The target was a DUF3006 domain-containing protein, possibly represented here by a single domain, and the binder was a nanobody (VHH).

Target sequence: MEIKVGQYYALESTEEGSTEVNIIKILPNKPNMLDVFVCTETLYIKDGQVCDLYTNDWVKDSIQREATESEIQLFKNTREKMSDLKSYGELVSSE

Starting nanobody: QVQLVESGGGLVQAGGSLRLSCAASGFTSSNSITAWFRRAPGKEREFVAYIRDSTGTTEYTDSVKGRFTISRDHAKNTVSLQMNSLRPEDTAVYYCAKFPVGGPPRHQYWGQGTRVTVSA

Co-folded model of the target and the binder:
């Protein structure tokens, strides 16, 4: 599967009876990045609950499928909420 | 539980050599990528090299290509980085990391780092 910057993908897995979904937006590569890796912004969902939205490097081979439209919308909605919360948190912690 | 421990760092003169080792404990054979990263003082962590555990496929960042060699020893469950023709700009804390193939980032494991200092 060809991985494209700005596109959304997903990885589903089952861990100890829990269902995990990672919705993955592909970011532009960092300078000198090795080919096996890709920069991402990742939404982590466990048992239907949003747990975290963060940036991380992924092994390209770990990306399983394209994200669904509902997954993309959930990602975008969560990013907007988390951006608001991070802005407030950053102001507080910098004091 | 998987633990990674780096060793082999130290002080060396420019042009010299060092061999870093990354020992994994609690690791069972699985499809993963083992990589070396480094962080110089005041700089962000950068990629150095990786080896794909299943195939032995390797890749190196341009600045170390031809000077560094990554290799693995399945019997000892270790991955090594042979660093030759060292330069002062190779001075950094070197970290090994293990990345699962087909798994989420929370299953990535990182060592504590080993310091390499290259003097002029």
């Amino acid at each position: 599967m060809e991985i494209k910057v700005g596109q959304y993908y997903a990885l589903e897995s089952t861990e100890e009876g829990s269902t995990e979904v990672n919705i993955i937006k592909i970011l532009p590569n960092k300078p000198n990045m090795l080919d096996v890796f890709v920069c991402t912004e990742t939404l982590y969902i466990k048992d239907g609950q949003v747990c975290d939205l963060y940036t991380n490097d992924w092994v390209k081979d770990s990306i399983q499928r394209e994200a669904t439209e509902s997954e993309i919308q959930l990602f975008k909605n969560t990013r907007e909420k988390m951006s608001d919360l991070k802005s407030y948190g950053e102001l507080v912690s910098s004091e | 539980q998987v633990q990674l421990v780096e060793s082999g760092g130290g002080l060396v003169q420019a042009g010299g050599s060092l061999r870093l080792s990354c020992a994994a404990s609690g690791f069972t054979s699985s499809n993963s990528i083992t990589a070396w990263f480094r962080r110089a003082p005041g700089k962000e962590r950068e990629f150095v090299a990786y080896i794909r555990d299943s195939t032995g496929t390797t890749e190196y960042t341009d600045s170390v290509k031809g000077r560094f060699t990554i290799s693995r020893d399945h019997a000892k469950n270790t991955v090594s980085l042979q660093m030759n023709s060292l330069r002062p700009e190779d001075t950094a804390v070197y970290y090994c990391a293990k990345f699962p193939v087909g798994g989420p980032p929370r299953h990535q494991y990182w060592g504590q780092g080993t310091r390499v200092t290259v003097s002029a």

The target site comprised a loop (Leu34, Asp35, Val36), strand residues (Leu11, Phe37, Tyr54 and Asn56 to Val59) and the helical residues Asp61 and Ser62. Numbering is sequential along each chain and follows no antibody scheme. All structures and outcomes were computed predictions, and none was verified experimentally. Each step altered the working design, meaning the best sequence up to that point, and was compared with it.

## Step 1: Arg52Tyr and Gln108Gly

Arg52Tyr with Gln108Gly was disfavored by the calculation. Arg52 in CDR2 had formed a salt bridge with target Asp61, and Gln108 in CDR3 had hydrogen-bonded to the backbone of target Asp57. No reliable pose emerged. Losing the charge may have mattered, but the replacements were not separated.

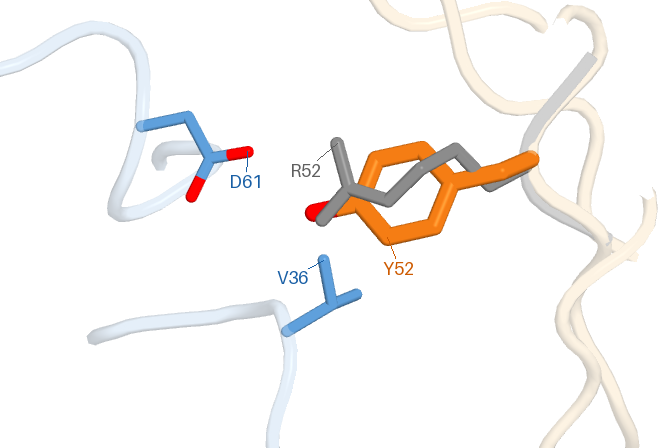
Arg52Tyr laid onto the earlier pose, with the old side chain gray, the new one orange, and target Val36 and Asp61 blue. Each close-up shows one of several predicted models, with close polar atoms joined by dashes; the description keeps to bonds found in a majority of the models.

## Step 2: Val101Ala and Gln108Ile

The CDR3 pair Val101Ala and Gln108Ile was predicted to be deleterious. Alanine trimmed a side chain that had rested against target Asp61, while isoleucine could not supply glutamine's hydrogen bond to target Asp57. The variant's placement was uncertain, and either loss could have contributed.

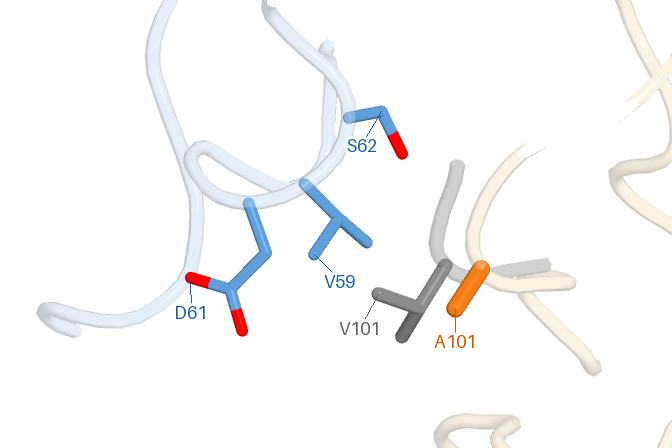
Val101Ala laid onto the earlier pose, with target Val59, Asp61 and Ser62.

## Step 3: Arg52Lys

The calculation disfavored Arg52Lys. Lysine kept the positive charge that had paired with target Asp61, yet the nanobody could not be placed reliably. In this background, arginine's longer reach or broader hydrogen bonding may have been needed.

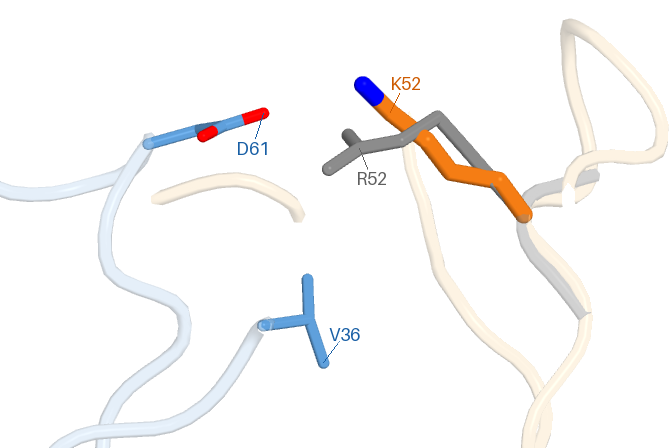
Arg52Lys laid onto the earlier pose, with target Val36 and Asp61.

## Step 4: Ile33Leu and Arg106His

Together, Ile33Leu and Arg106His were disfavored. Ile33 in CDR1 had contacted target Val36 and Val59, and Arg106 in CDR3 had formed salt bridges with target Glu15 and Glu20. The shorter, mostly neutral histidine would pair less well with those acids, although no dependable pose confirmed this.

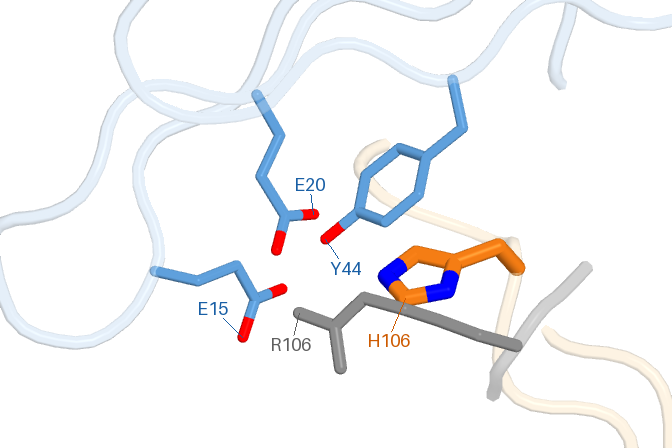
Arg106His laid onto the earlier pose, with target Glu15, Glu20 and Tyr44.

## Step 5: His107Pro

His107Pro in CDR3 was predicted to be deleterious. Histidine had only grazed target Glu15, so lost contact hardly explained why the pose became uncertain. Proline may instead have restricted the loop's backbone.

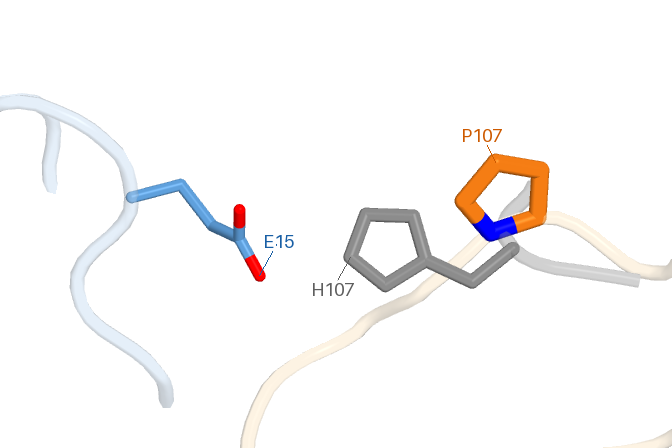
His107Pro laid onto the earlier pose, with target Glu15.

## Step 6: Ile33Glu

Ile33Glu was disfavored by the calculation. It put a carboxylate where isoleucine had lain against target Val36 and Val59. New contacts could not be assigned, but a charge probably suited this nonpolar patch poorly.

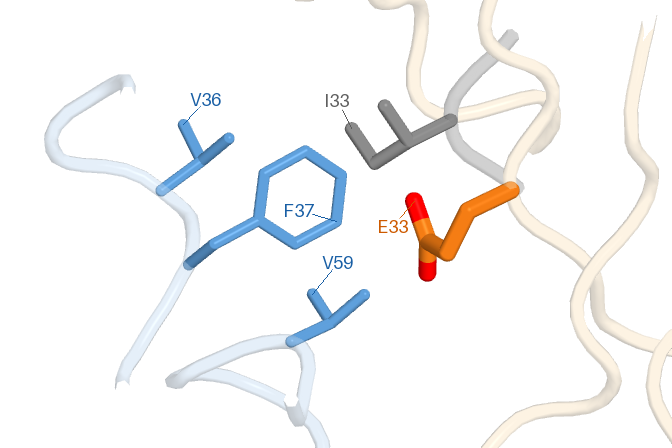
Ile33Glu with target Val36, Phe37 and Val59.

## Step 7: Val101Lys

A deleterious effect was predicted for Val101Lys. Valine had touched target Asp61, which lysine might in principle have paired with, but no trustworthy pose resulted. The position may have been better suited to a compact side chain.

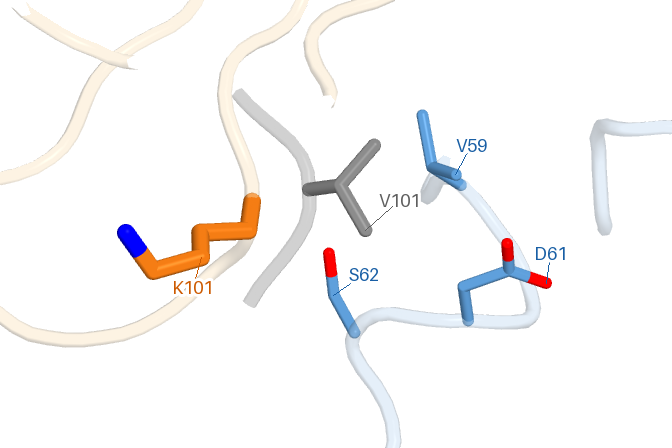
Val101Lys laid onto the earlier pose, with target Val59, Asp61 and Ser62.

## Step 8: Pro105Val

Pro105Val in CDR3 was predicted to be about neutral and was not retained. Proline had lain against target Asn56 and Trp58, whereas valine met target Glu15 in a shifted pose. Binder Arg106 gained a hydrogen bond to the target Ser62 backbone and contact with target Gln64, and binder His107 hydrogen-bonded to target Glu20. Gains and losses apparently balanced.

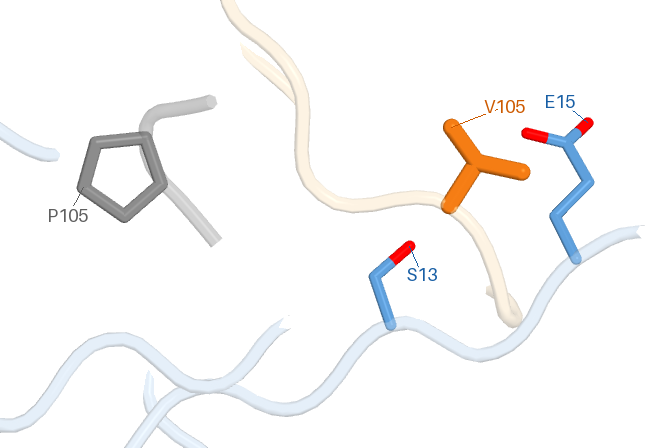
Pro105Val with target Ser13 and Glu15, the old binder laid onto the new pose.

## Step 9: Arg106Lys

Arg106Lys was disfavored. Arginine had bridged target Glu15 and Glu20, and the lysine variant had no well-defined pose despite its equal charge. The branched guanidinium group may have engaged both acids more readily.

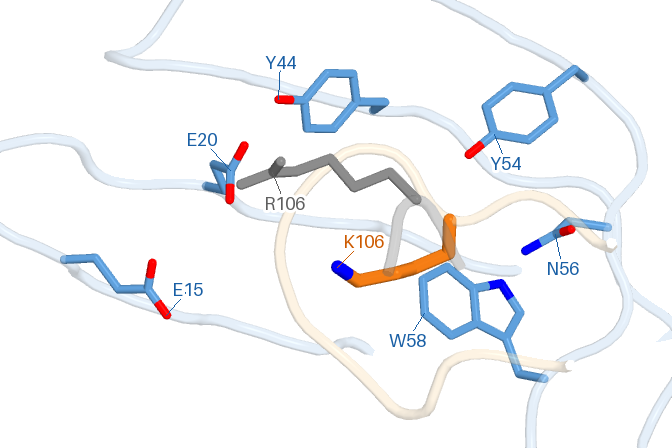
Arg106Lys with target Glu15, Glu20, Tyr44, Tyr54, Asn56 and Trp58.

## Step 10: Tyr50Met and Pro104His

The calculation disfavored Tyr50Met combined with Pro104His. Tyr50 in CDR2 had covered target Leu34 and Val36, and Pro104 in CDR3 had contacted target Leu11. The pose was unresolved, and lost aromatic packing, lost loop rigidity or both could have been responsible.

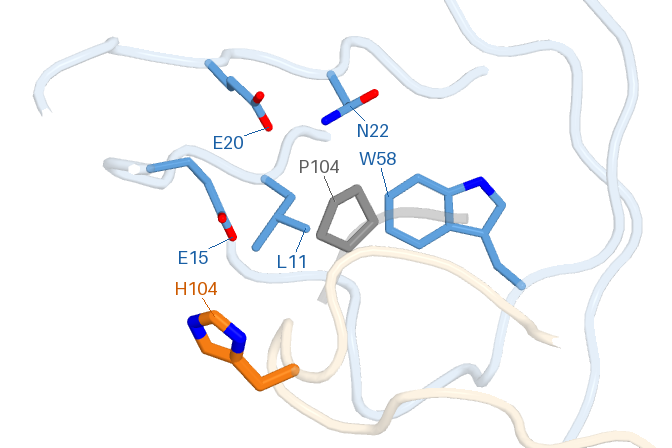
Pro104His laid onto the earlier pose, with target Leu11, Glu15, Glu20, Asn22 and Trp58.

## Step 11: Pro105Thr and Gln108Ala

Pro105Thr with Gln108Ala was predicted to be beneficial, and both entered the working design. The pose shifted. Where proline had contacted target Asn56 and Trp58, Thr105 lay against target Phe37, Asp57 and Trp58 and made a backbone-to-backbone hydrogen bond with Asp57. Ala108 gave up glutamine's bond to that residue and held no steady contact.

Binder Tyr50 and Arg106 gained hydrogen bonds to target Asp35 and Asn56, respectively, while binder Ile33 lost target Val59 and framework Phe47 lost target Phe37. Threonine has the backbone NH that proline lacks, which may have helped. Valine has one too, however, so threonine's hydroxyl or the accompanying alanine could also have mattered.

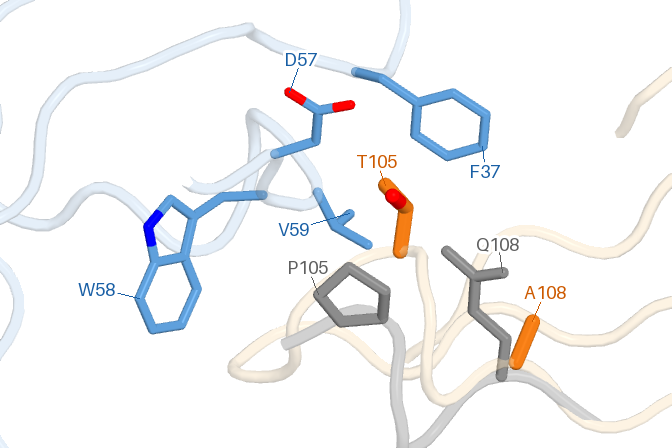
Pro105Thr and Gln108Ala with target Phe37, Asp57, Trp58 and Val59, the old binder laid onto the new pose.

## Step 12: Ser32Tyr and Thr105Leu

Ser32Tyr with Thr105Leu was strongly disfavored. Ser32 in CDR1 had made no persistent contact, whereas Thr105 had fitted against target Phe37, Asp57 and Trp58. No credible pose remained. Leucine may have crowded that site, though an effect of tyrosine could not be excluded.

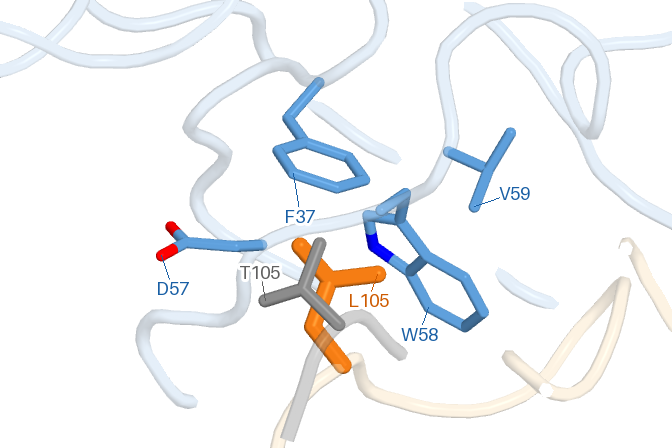
Thr105Leu with target Phe37, Asp57, Trp58 and Val59.

## Step 13: Phe99Met

Phe99Met in CDR3 was predicted to be highly deleterious. Phenylalanine had rested on target Phe37, and without it the placement became unreliable. Flexible methionine was presumably a poor substitute in this contact between aromatic rings.

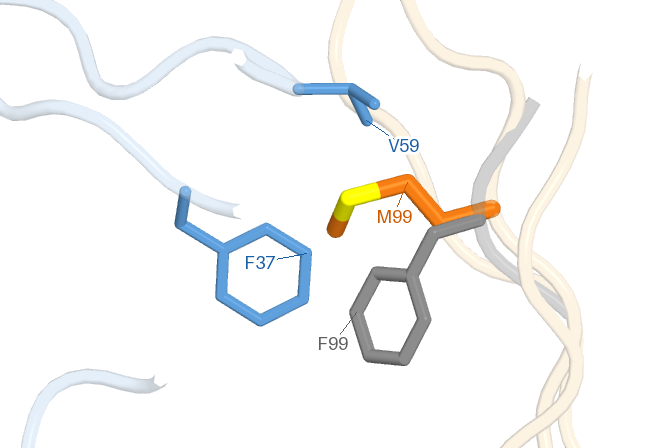
Phe99Met laid onto the earlier pose, with target Phe37 and Val59.

## Step 14: Tyr50Arg and Arg106Asn

The calculation strongly disfavored Tyr50Arg with Arg106Asn. Tyr50 had hydrogen-bonded to target Asp35 and contacted target Val36, while Arg106 had bonded to target Asn56. Both new residues can form hydrogen bonds, but their shape or reach may have been unsuitable. The pose was too uncertain to tell.

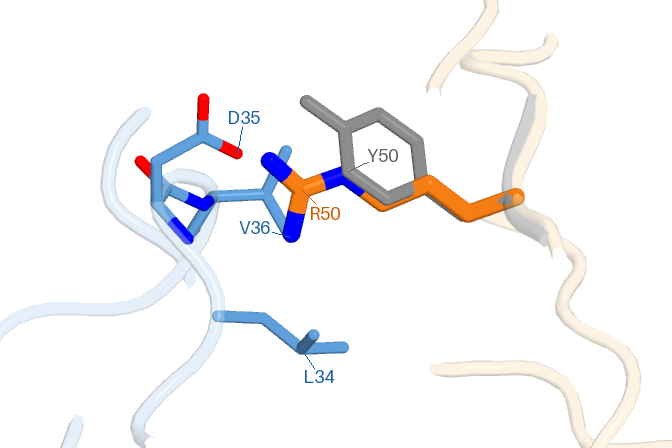
Tyr50Arg laid onto the earlier pose, with target Leu34, Asp35 and Val36.

## Step 15: Ile33Pro and Phe99Tyr

A large deleterious effect was predicted for Ile33Pro with Phe99Tyr. The original residues had contacted target Val36 and Phe37, respectively, and their successors could not be located with confidence. Proline may have distorted CDR1, or tyrosine may have pushed a hydroxyl into nonpolar surroundings.

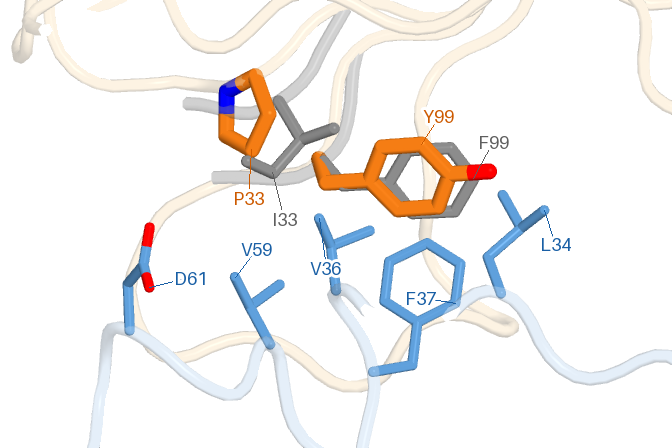
Phe99Tyr and Ile33Pro laid onto the earlier pose, with target Leu34, Val36, Phe37, Val59 and Asp61.

## Step 16: Gly103Gln

Gly103Gln in CDR3 was favored by the calculation and carried forward. Glycine had shared a backbone-to-backbone hydrogen bond with target Val59, whereas glutamine only brushed target Trp58, Val59 and Ser62. Binder Pro104 gained contact with target Asn56, and binder Tyr50 lost its bond to target Asp35. These contacts did not clearly explain the improvement.

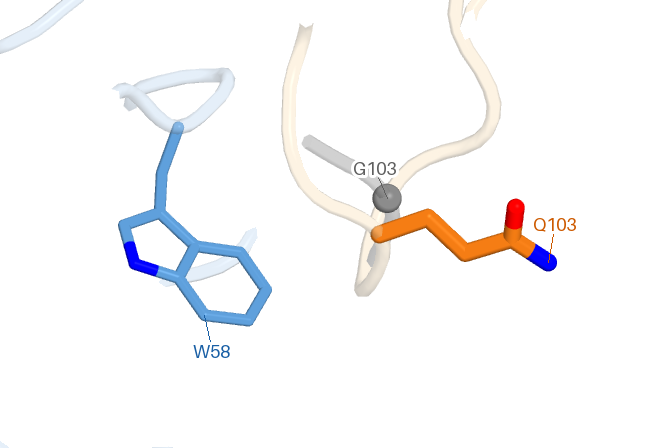
Gly103Gln with target Trp58.

## Step 17: Gly102Tyr and Pro104Met

Gly102Tyr and Pro104Met, both in CDR3, were heavily disfavored as a pair. The Gly102 backbone had hydrogen-bonded to target Ser62, and Pro104 had lain against target Asn56 and Trp58. No reliable pose was found, perhaps because the loop's shape depended on glycine's flexibility or proline's constraint.

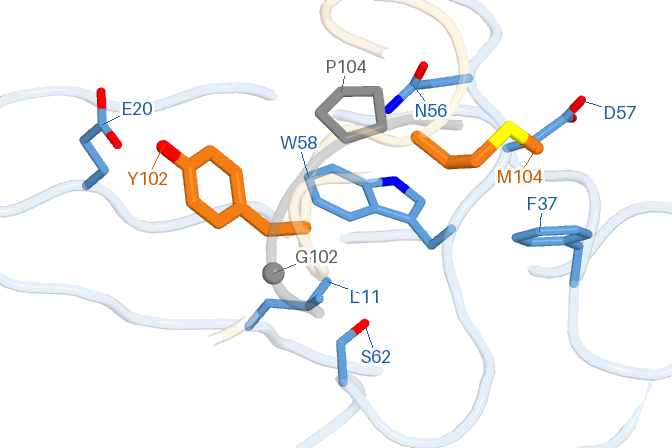
Pro104Met and Gly102Tyr with target residues including Asn56, Trp58 and Ser62.

## Step 18: Arg52Lys

Arg52Lys, applied to the current working design, was predicted to be beneficial and was retained. Lysine preserved the salt bridge with target Asp61, and binder Tyr50 regained its hydrogen bond to target Asp35. The same replacement had been disfavored in step 3, suggesting that the intervening replacements and shifted pose had made the shorter side chain suitable.

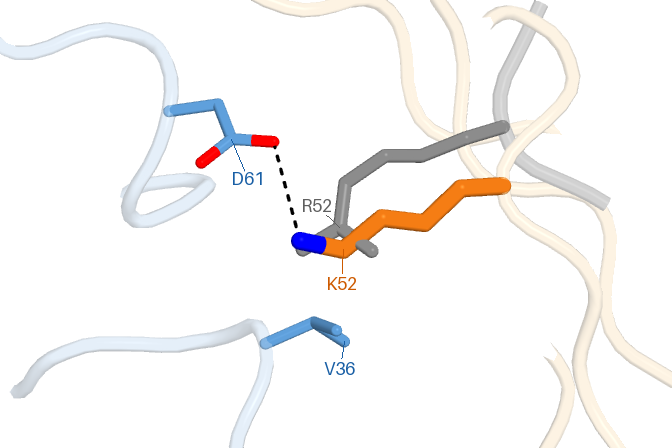
Arg52Lys with target Val36 and Asp61.

## Step 19: Gln103Asn

Gln103Asn was strongly disfavored by the calculation. Glutamine had lightly touched target Trp58, Val59 and Ser62, while asparagine, shorter by one methylene, grazed only Trp58. So small a change in contact did not account for so large an effect.

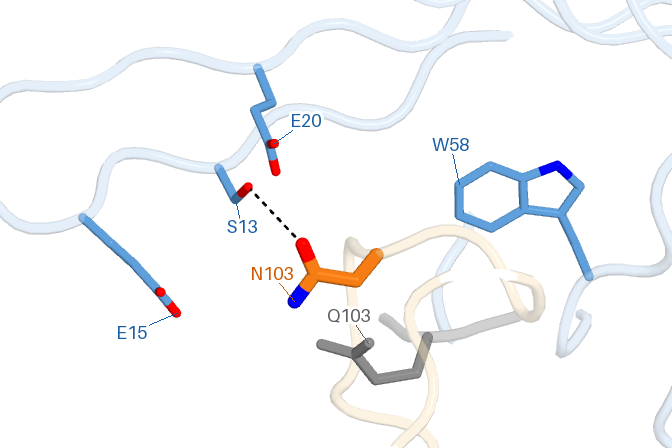
Gln103Asn with target Ser13, Glu15, Glu20 and Trp58.

## The resulting design and the target's preferences

The best design was that of step 18, carrying Arg52Lys, Gly103Gln, Pro105Thr and Gln108Ala. It was strongly favored over the starting nanobody, and its interface was predicted with moderate confidence.

Final sequence: QVQLVESGGGLVQAGGSLRLSCAASGFTSSNSITAWFRRAPGKEREFVAYIKDSTGTTEYTDSVKGRFTISRDHAKNTVSLQMNSLRPEDTAVYYCAKFPVGQPTRHAYWGQGTRVTVSA

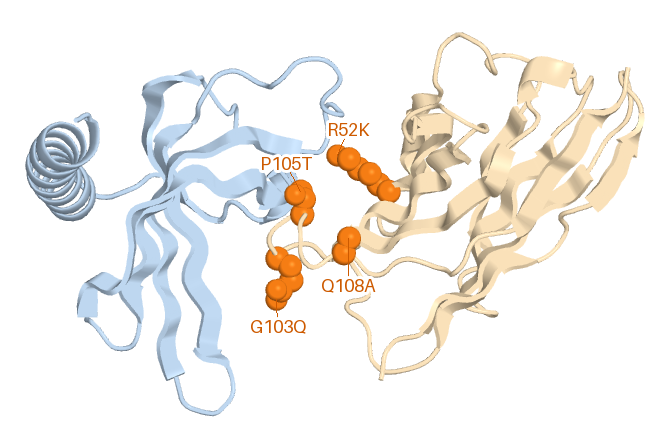
The whole final complex, with the target pale blue, the binder pale orange and side chains that differ from the start as orange spheres.

The predictions favored nonpolar and aromatic cover for target Leu34, Val36, Phe37 and Val59, supplied by binder Ile33, Phe47, Tyr50 and Phe99. Around this patch they favored polar partners: binder Tyr50 for target Asp35, binder Arg106 for target Asn56, and a positive charge at binder position 52 for target Asp61, with the choice of lysine or arginine depending on context. In CDR3, compact Val101 and Gly102 met the target helix, Pro104 and Thr105 followed the strand around target Asp57, and glutamine was preferred at 103 for unclear reasons.

The predictions argued against glutamate at binder position 33, methionine at 99, lysine at 101, asparagine at 103 and proline at 107. Bulkier residues at 102 and 104, and leucine at 105, were also disfavored, although tested only in pairs. Even conservative replacements, such as lysine for arginine at 52 or 106, were best judged in the background that would carry them.